User: What surface does this nanobody cover on its target, an AraC-type arabinose-binding/dimerisation domain-containing protein from Enterobacterales?

Target: MTTTLSFSFQHRPLVPFAHDYAHGDQEDWHQHDCAQLLHILSGVVRVATPVGYWVVPPGRGVWLPAGTPHALRMTGNVAARTLFIDPLARADLPAGCQIVQITPLLRELIVSSRRWRNAMPPPAATKEFMN

Starting nanobody: QVQLVESGGGLVQAGGSLRLSCAASGRTSGINNMGWFRQAPGKEREFVAVVDLIEGYTDYAHSVKGRFTISRDNAKNTVYLQMNSLKPEDTAVYYCAVLRPYGGKLEVHYWGQGTQVTVSS

Here is the predicted structure of the unmutated complex.
């Protein structure tokens, strides 16, 4: 069935990724050592964790700290844009799950970071993203 | 489940070209990255190329940059690897893969069965 090989963007503190899901798609419970900002462009994502449940509409994001178990369920066709963040890259990352506002400037930096495949975004952009 | 079928491998002389194809079938919704890996005899399987099926972003192993091009046809759930200026060092079994993010890394979720590429002097 599934085989895992080490292919990673290690040594990159901020890794962008795009997801397009169909209505009813799910991601089963999983967790990882990096933090995650899940930003929704269209559709709605329901995010479950052991300590809470979030409904993330378009224009909003959810912050998931490193090590947080979570599962996703998609309502409508969902366009999602995720940033995975090395928790050791910054000391001031939020400790708890929370809905986050994506400012217009931060949104533009998140979208453009996909063009920085092997490069780190500027430090100012990283701090704006974390706020 | 997703099944991946590679084709286009074969024997080619150094300096020649081959084009590999990989067709995905089964439950293909939600596939967001596909790529190619290769394994030469006695060596570990290594990354060759990847394409983001949503935004078209590509990346390549350093050893193949400028010679290999990955491309996609989303309507057919198919990716291609155009291999130019082939060298004997490119001899390997080439595997198609579906990758997904896992903790800021791309993790292979499904493998193809592989197709042999042999580059002779």
């Amino acid at each position: 069935m599934t085989t895992t090989l080490s292919f990673s963007f290690q040594h990159r503190p901020l890794v962008p990724f795009a997801h397009d899901y169909a209505h009813g798609d799910q991601e089963d419970w999983h967790q990882h050592d990096c933090a995650q900002l899940l930003h929704i462009l269209s559709g709605v994502v329901r995010v479950a964790t052991p300590v809470g449940y979030w409904v993330v509409p378009p224009g909003r994001g959810v912050w998931l700290p490193a090590g947080t178990p979570h599962a996703l369920r998609m309502t409508g066709n969902v366009a999602a844009r995720t940033l995975f963040i090395d928790p050791l890259a910054r000391a001031d990352l939020p400790a708890g799950c929370q809905i986050v506002q994506i400012t217009p400037l931060l949104r533009e930096l998140i979208v453009s970071s996909r063009r920085w495949r092997n490069a780190m975004p500027p430090p100012a952009a990283t701090k704006e993203f974390m706020n | 489940q997703v099944q991946l079928v590679e084709s286009g491998g074969g024997l080619v002389q150094a300096g020649g070209s081959l084009r590999l194809s990989c067709a995905a079938s089964g439950r293909t919704s939600g596939i967001n990255n596909m790529g190619w890996f290769r394994q030469a005899p006695g060596k570990e399987r290594e990354f060759v190329a990847v394409v983001d099926l949503i935004e078209g972003y590509t990346d390549y192993a350093h050893s193949v940059k400028g010679r290999f091009t990955i491309s996609r046809d989303n309507a057919k759930n198919t990716v291609y690897l155009q291999m130019n200026s082939l060298k004997p060092e490119d001899t390997a079994v080439y595997y198609c893969a579906v990758l997904r993010p896992y903790g800021g890394k791309l993790e292979v979720h499904y493998w193809g069965q592989g197709t042999q590429v042999t580059v002779s002097s």

Advisor: It covers the target's N-terminal strand around L5 and F7, a strand running through F17, A18 and H19, and nearby F84, R81, R114 and R117. Numbering is sequential along each chain, without an antibody scheme. Every structure and outcome here is computed, and none is a laboratory measurement.

User: Is the G103Q variant predicted to bind more strongly than the starting design?

Advisor: No, more weakly. G103 in CDR3 grazes the target's H32, C34 and F84, and with glutamine the complex has no reliable placement. The loop may need glycine's small size or backbone freedom.

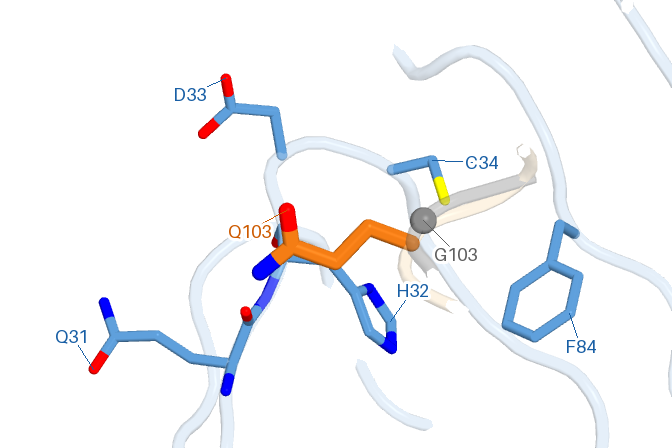
G103Q laid onto the earlier pose near target H32, C34 and F84, with the old side chain gray, the new orange and target residues blue. Each close-up shows one of several predicted models, with close polar atoms joined by dashes; the text goes by what most predictions agree on, which may be fewer bonds.

User: Tell me what N33L does to predicted affinity.

Advisor: It lowers it. N33 in CDR1 only brushes target F17, and leucine leaves the binding geometry uncertain. So light a contact hardly explains the loss.

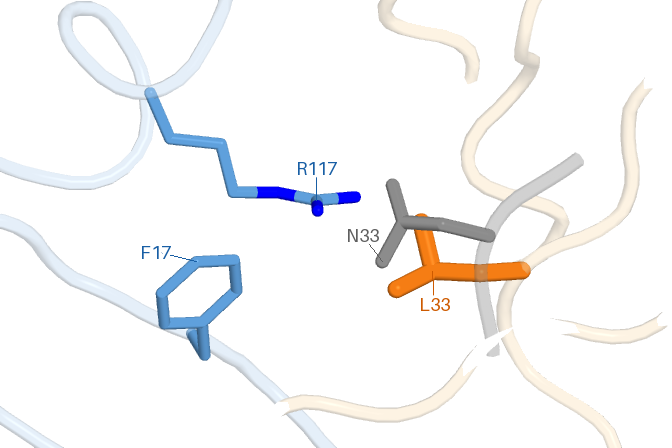
N33L with target F17 and R117.

User: Describe the change in predicted affinity from L106G.

Advisor: It falls. L106 in CDR3 rests against target F7 and F17, a natural hydrophobic match. Glycine yields no dependable pose, probably because nothing remains to meet those rings.

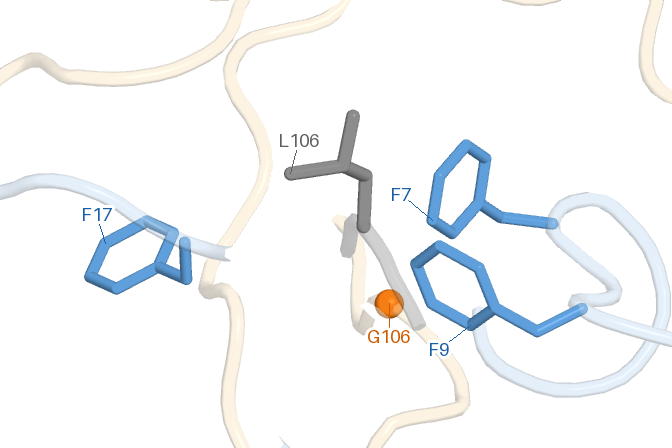
L106G with target F7, F9 and F17.

User: Is V108Y expected to be a stronger binder?

Advisor: No, far weaker. V108 in CDR3 skims target T3 and T4, while the tyrosine variant cannot be placed with confidence. A bulky ring may crowd the start of that strand.

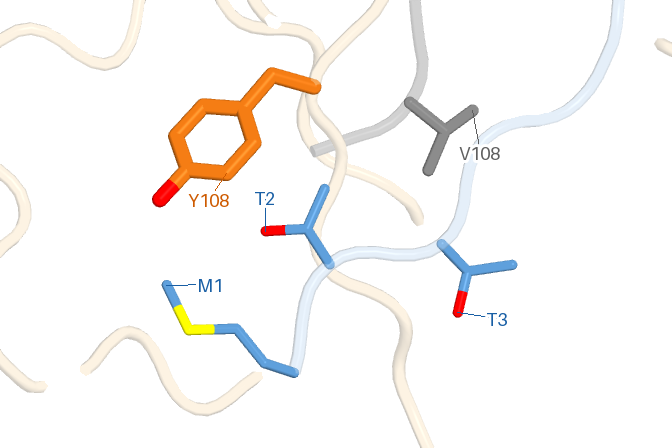
V108Y laid onto the earlier pose near target M1, T2 and T3.

User: What does I54V do to modelled affinity?

Advisor: It leaves it about unchanged, so the starting sequence remains the working design. I54 in CDR2 lies against target A18, H19 and D20. The shorter valine keeps A18 and D20, suggesting that its reach to H19 is dispensable.

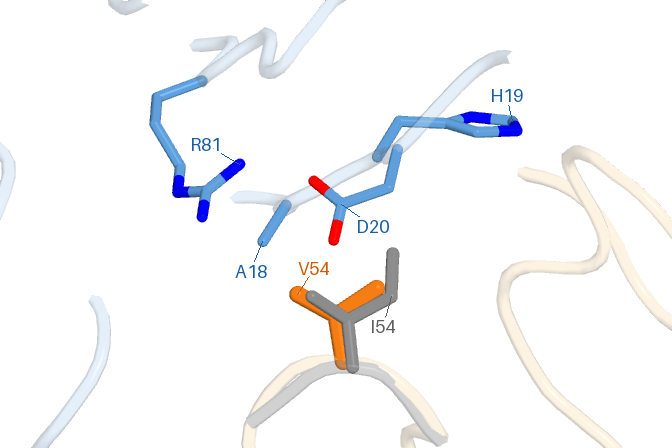
I54V with target A18, H19, D20 and R81.

User: How does predicted affinity change with I54L?

Advisor: It falls. The fit against target A18 through D20 gives way to an uncertain pose. Isoleucine and valine both branch next to the backbone and leucine branches farther out, so shape seems to matter beyond hydrophobicity.

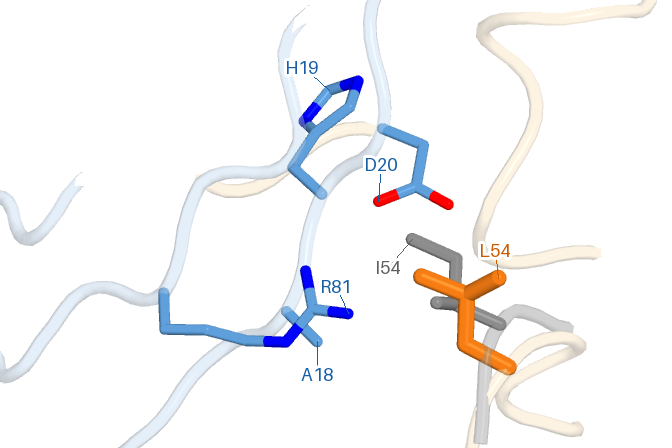
I54L with target A18, H19, D20 and R81.

User: Is E55Y predicted to beat the working design?

Advisor: No, it is weaker. E55 in CDR2 touches target A18 and forms salt bridges with target R81 and R114. Tyrosine gives no trustworthy arrangement, plausibly because it cannot balance their positive charge.

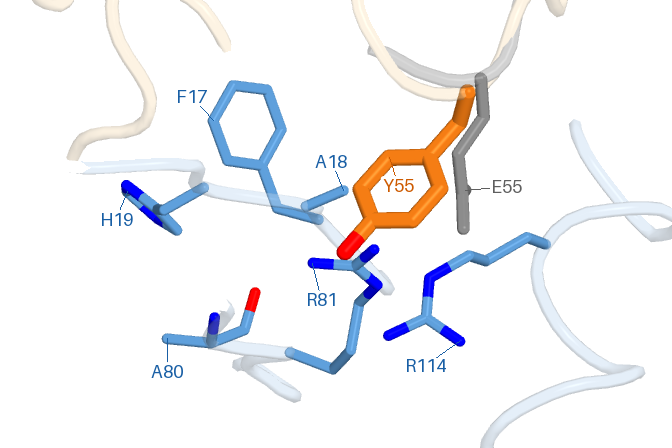
E55Y laid onto the earlier pose near target A18, R81 and R114.

User: Tell me what D59N does to computed affinity.

Advisor: It raises it, and this replacement joins the working design. D59 in CDR2 has only glancing contact with target F9 and R117. Asparagine hydrogen-bonds to the R117 backbone, and binder E107 gains contact with target S6. The amide may help because it can donate a hydrogen bond, which charged aspartate cannot.

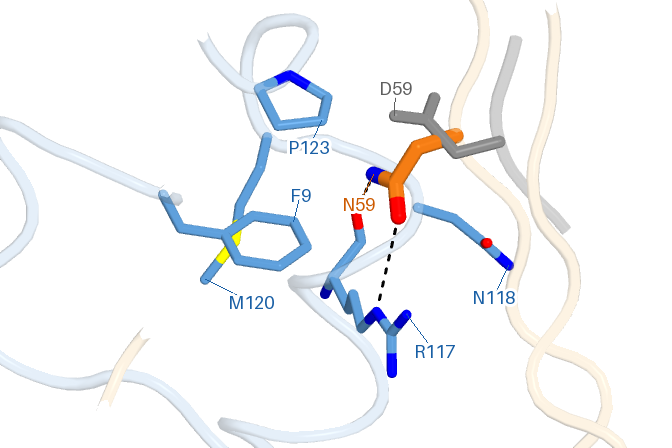
D59N with target F9, R117 and N118.

User: Describe the predicted effect of V50I.

Advisor: Affinity is predicted to hold about steady, and valine stays. Neither residue at this CDR2 position touches the target consistently. Binder E107 loses its contact with target S6, at no evident cost.

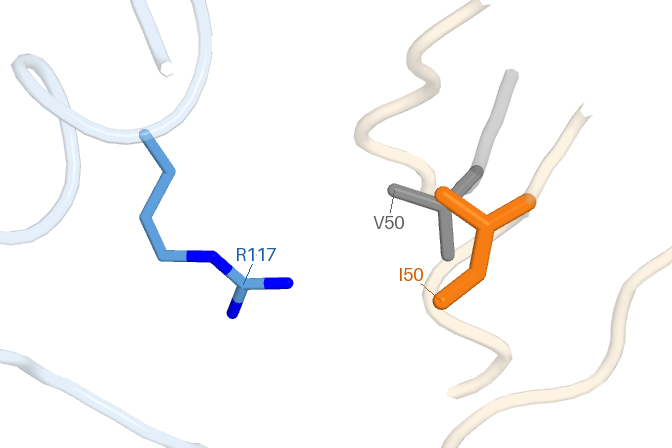
V50I with target R117.

User: Is G103Y a stronger binder in the predictions?

Advisor: No, far weaker. Glycine's light touch on target H32, C34 and F84 gives way to an unresolved complex. As with glutamine, the added side chain may not fit.

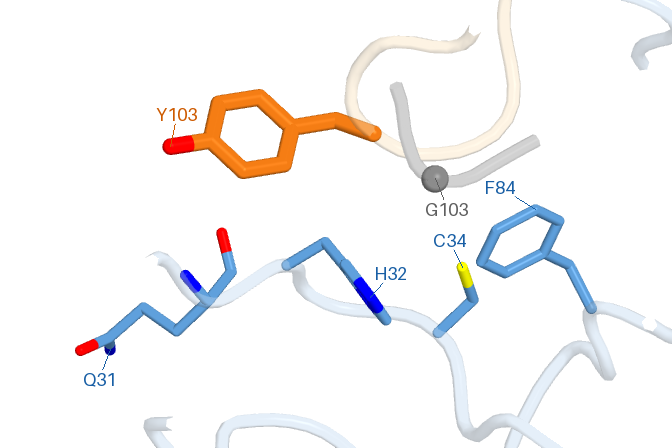
G103Y laid onto the earlier pose near target H32, C34 and F84.

User: What does D52I do to expected affinity?

Advisor: It lowers it sharply. D52 in CDR2 forms a salt bridge with target R117, and isoleucine produces no reliable pose. Losing the carboxylate is a plausible cause, whether it serves the target contact or the loop itself.

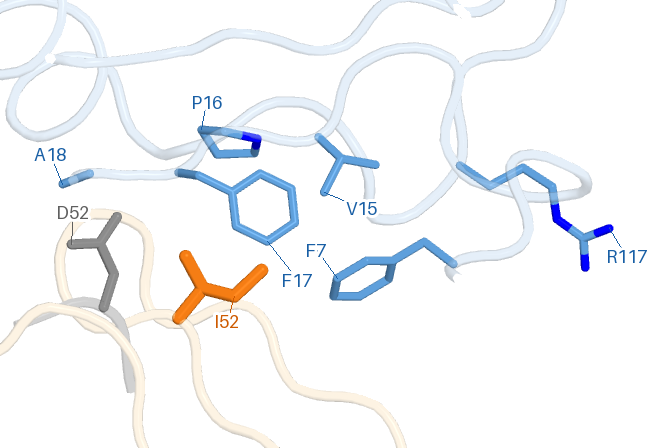
D52I with target F17, A18 and R117.

User: How does predicted affinity respond to L106V?

Advisor: It falls steeply. L106 now makes a backbone hydrogen bond with target F7 and nestles against target F9 and F17. With valine, the placement becomes doubtful. Taken with glycine, this suggests that the site needs leucine's reach.

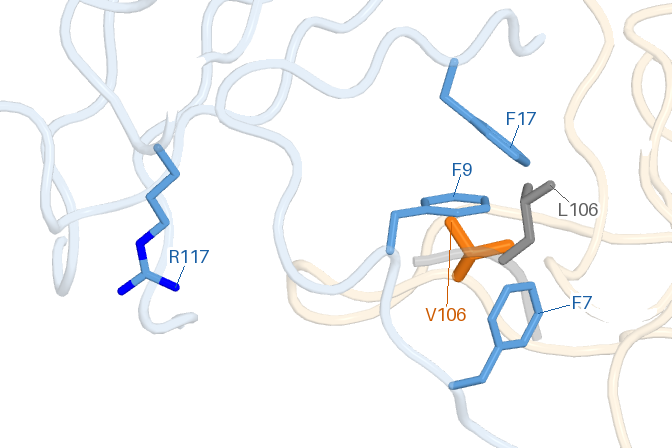
L106V with target F7, F9 and F17.

User: Is G104P predicted to bind more strongly than the working design?

Advisor: Yes, and it is carried forward alongside D59N. G104 in CDR3 grazes a broad target patch including F7, F17, C34 and F84. Proline sits firmly against target H32, C34 and F84, and its ring may both fill space and stiffen the loop.

The pose also shifts, which could contribute. Binder F37 and F47 leave target F7, gaining T3 and L5 respectively, while binder V50 gains target L5 and binder R45 loses it.

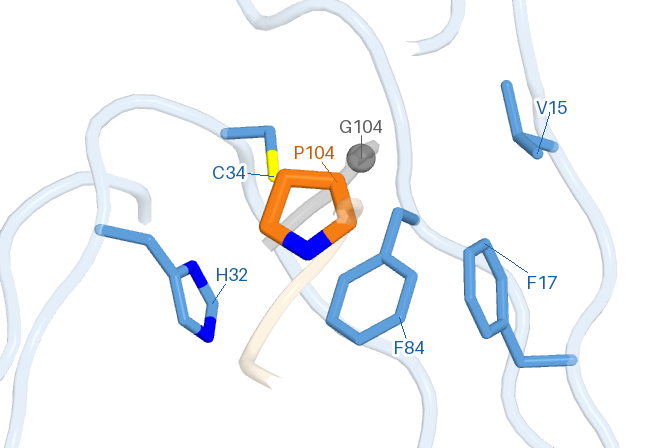
G104P with target H32, C34 and F84.

User: Tell me what D52N does to predicted affinity.

Advisor: It lowers it greatly. In the shifted pose, D52 merely brushes target A18, yet even the similarly sized asparagine leaves the complex uncertain. The contacts do not explain this. Since isoleucine also fares badly, the carboxylate may support CDR2's shape.

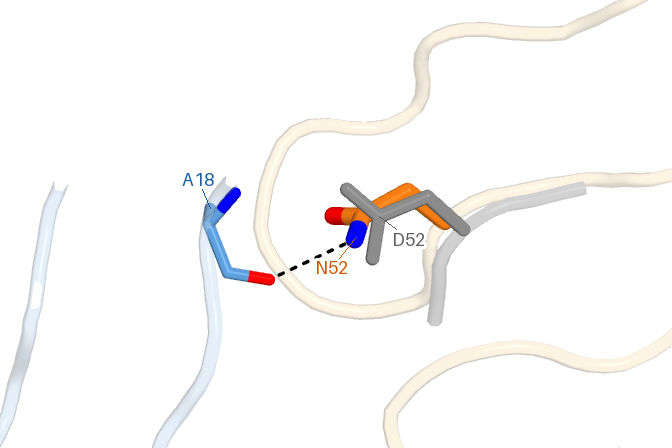
D52N with target A18.

User: Describe the change in modelled affinity from G103V.

Advisor: It falls sharply. G103 now skims target F17, H32 and F84, and valine gives no dependable placement. Polar, aromatic and small hydrophobic replacements all lose here, pointing to a need for glycine itself.

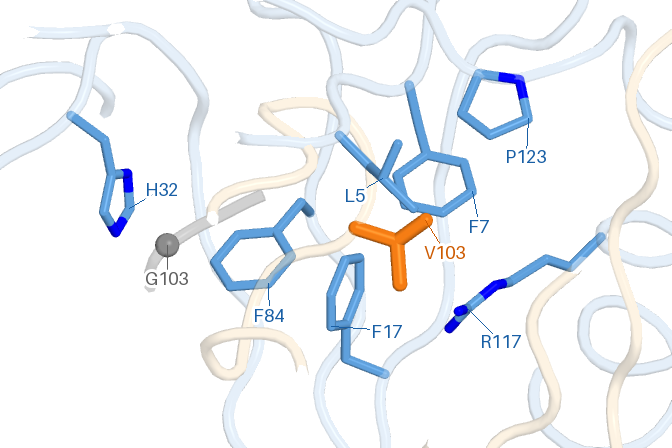
G103V laid onto the earlier pose near target F17, H32 and F84.

User: Is P101Y expected to bind more strongly?

Advisor: No, far more weakly. P101 in CDR3 lies against target F17 and H19. Tyrosine could in principle stack with those rings, but its pose is unresolved, perhaps for lack of room.

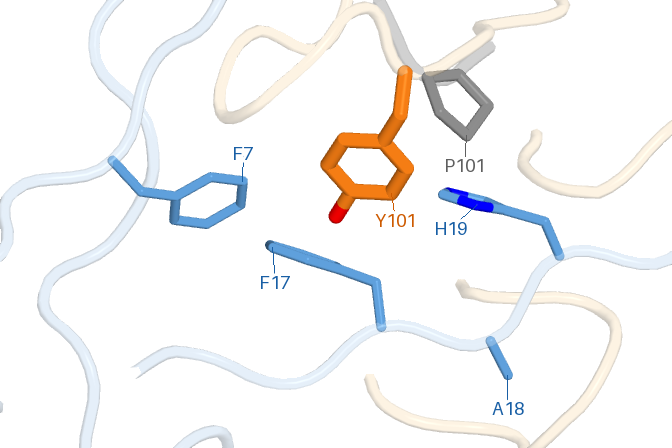
P101Y with target F17, A18 and H19.

User: What does P101G do to predicted affinity?

Advisor: It raises it, and the working design takes it up. Glycine only grazes target F17 and H19, where proline fits closely, but the pose shifts. Binder Y57 gains target A18, binder N59 hydrogen-bonds to target R12, and binder H62 meets target H11. Binder F37 loses target L5, binder F47 loses target P123, and binder E55 loses its salt bridge to target R114. Given the tyrosine result, a small, flexible residue may let the whole nanobody settle better.

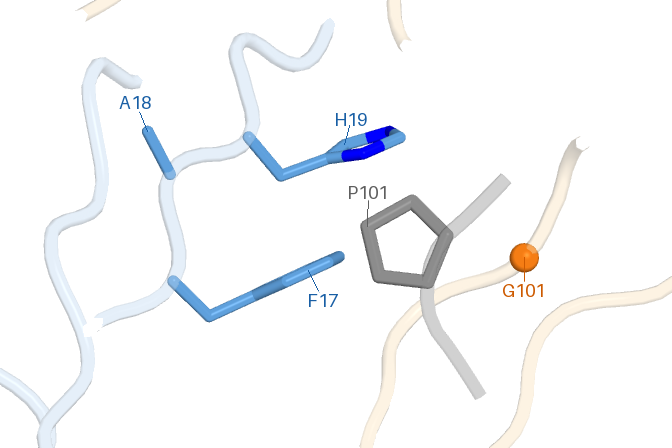
P101G with target F17, A18 and H19.

User: Which design is best overall?

Advisor: D59N+P101G+G104P, which has a confidently modelled interface and is predicted to bind far better than the start.

Its sequence: QVQLVESGGGLVQAGGSLRLSCAASGRTSGINNMGWFRQAPGKEREFVAVVDLIEGYTNYAHSVKGRFTISRDNAKNTVYLQMNSLKPEDTAVYYCAVLRGYGPKLEVHYWGQGTQVTVSS

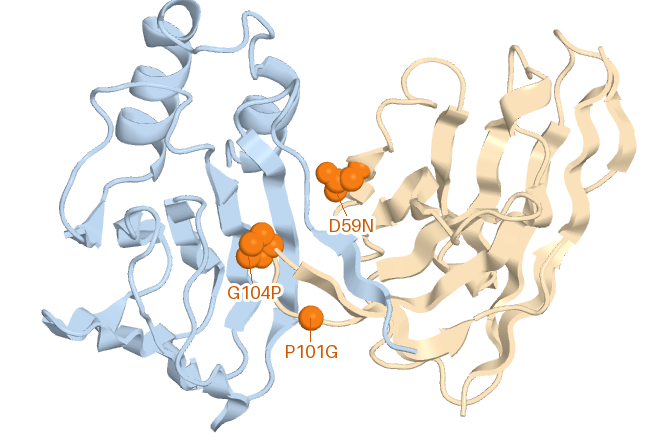
The final complex, with the target pale blue, the binder pale orange and side chains that differ from the start as orange spheres.

User: What does this target want from a binder?

Advisor: The predictions favor a CDR3 that runs along the target's N-terminal strand, with backbone hydrogen bonds from binder P104, L106 and V108 to target F7, L5 and T3. They favor leucine at binder 106 against target F7 and F17, proline at 104 against target H32, C34 and F84, and glycine at 101 and 103. Hydrophobic binder residues F37, F47, V50, L99 and W111 cover target T3 and L5, though of these only position 50 is varied.

In CDR2, they favor isoleucine or valine at 54 against target A18 and D20, glutamate at 55 facing target R81, aspartate at 52, and asparagine at 59, which ends up hydrogen-bonded to target R12.

They disfavor tyrosine at binder 55, 101 and 108, any tested side chain at 103, shorter residues at 106, leucine at 33 or 54, and removing the charge at 52, even where the original residue makes little contact with the target.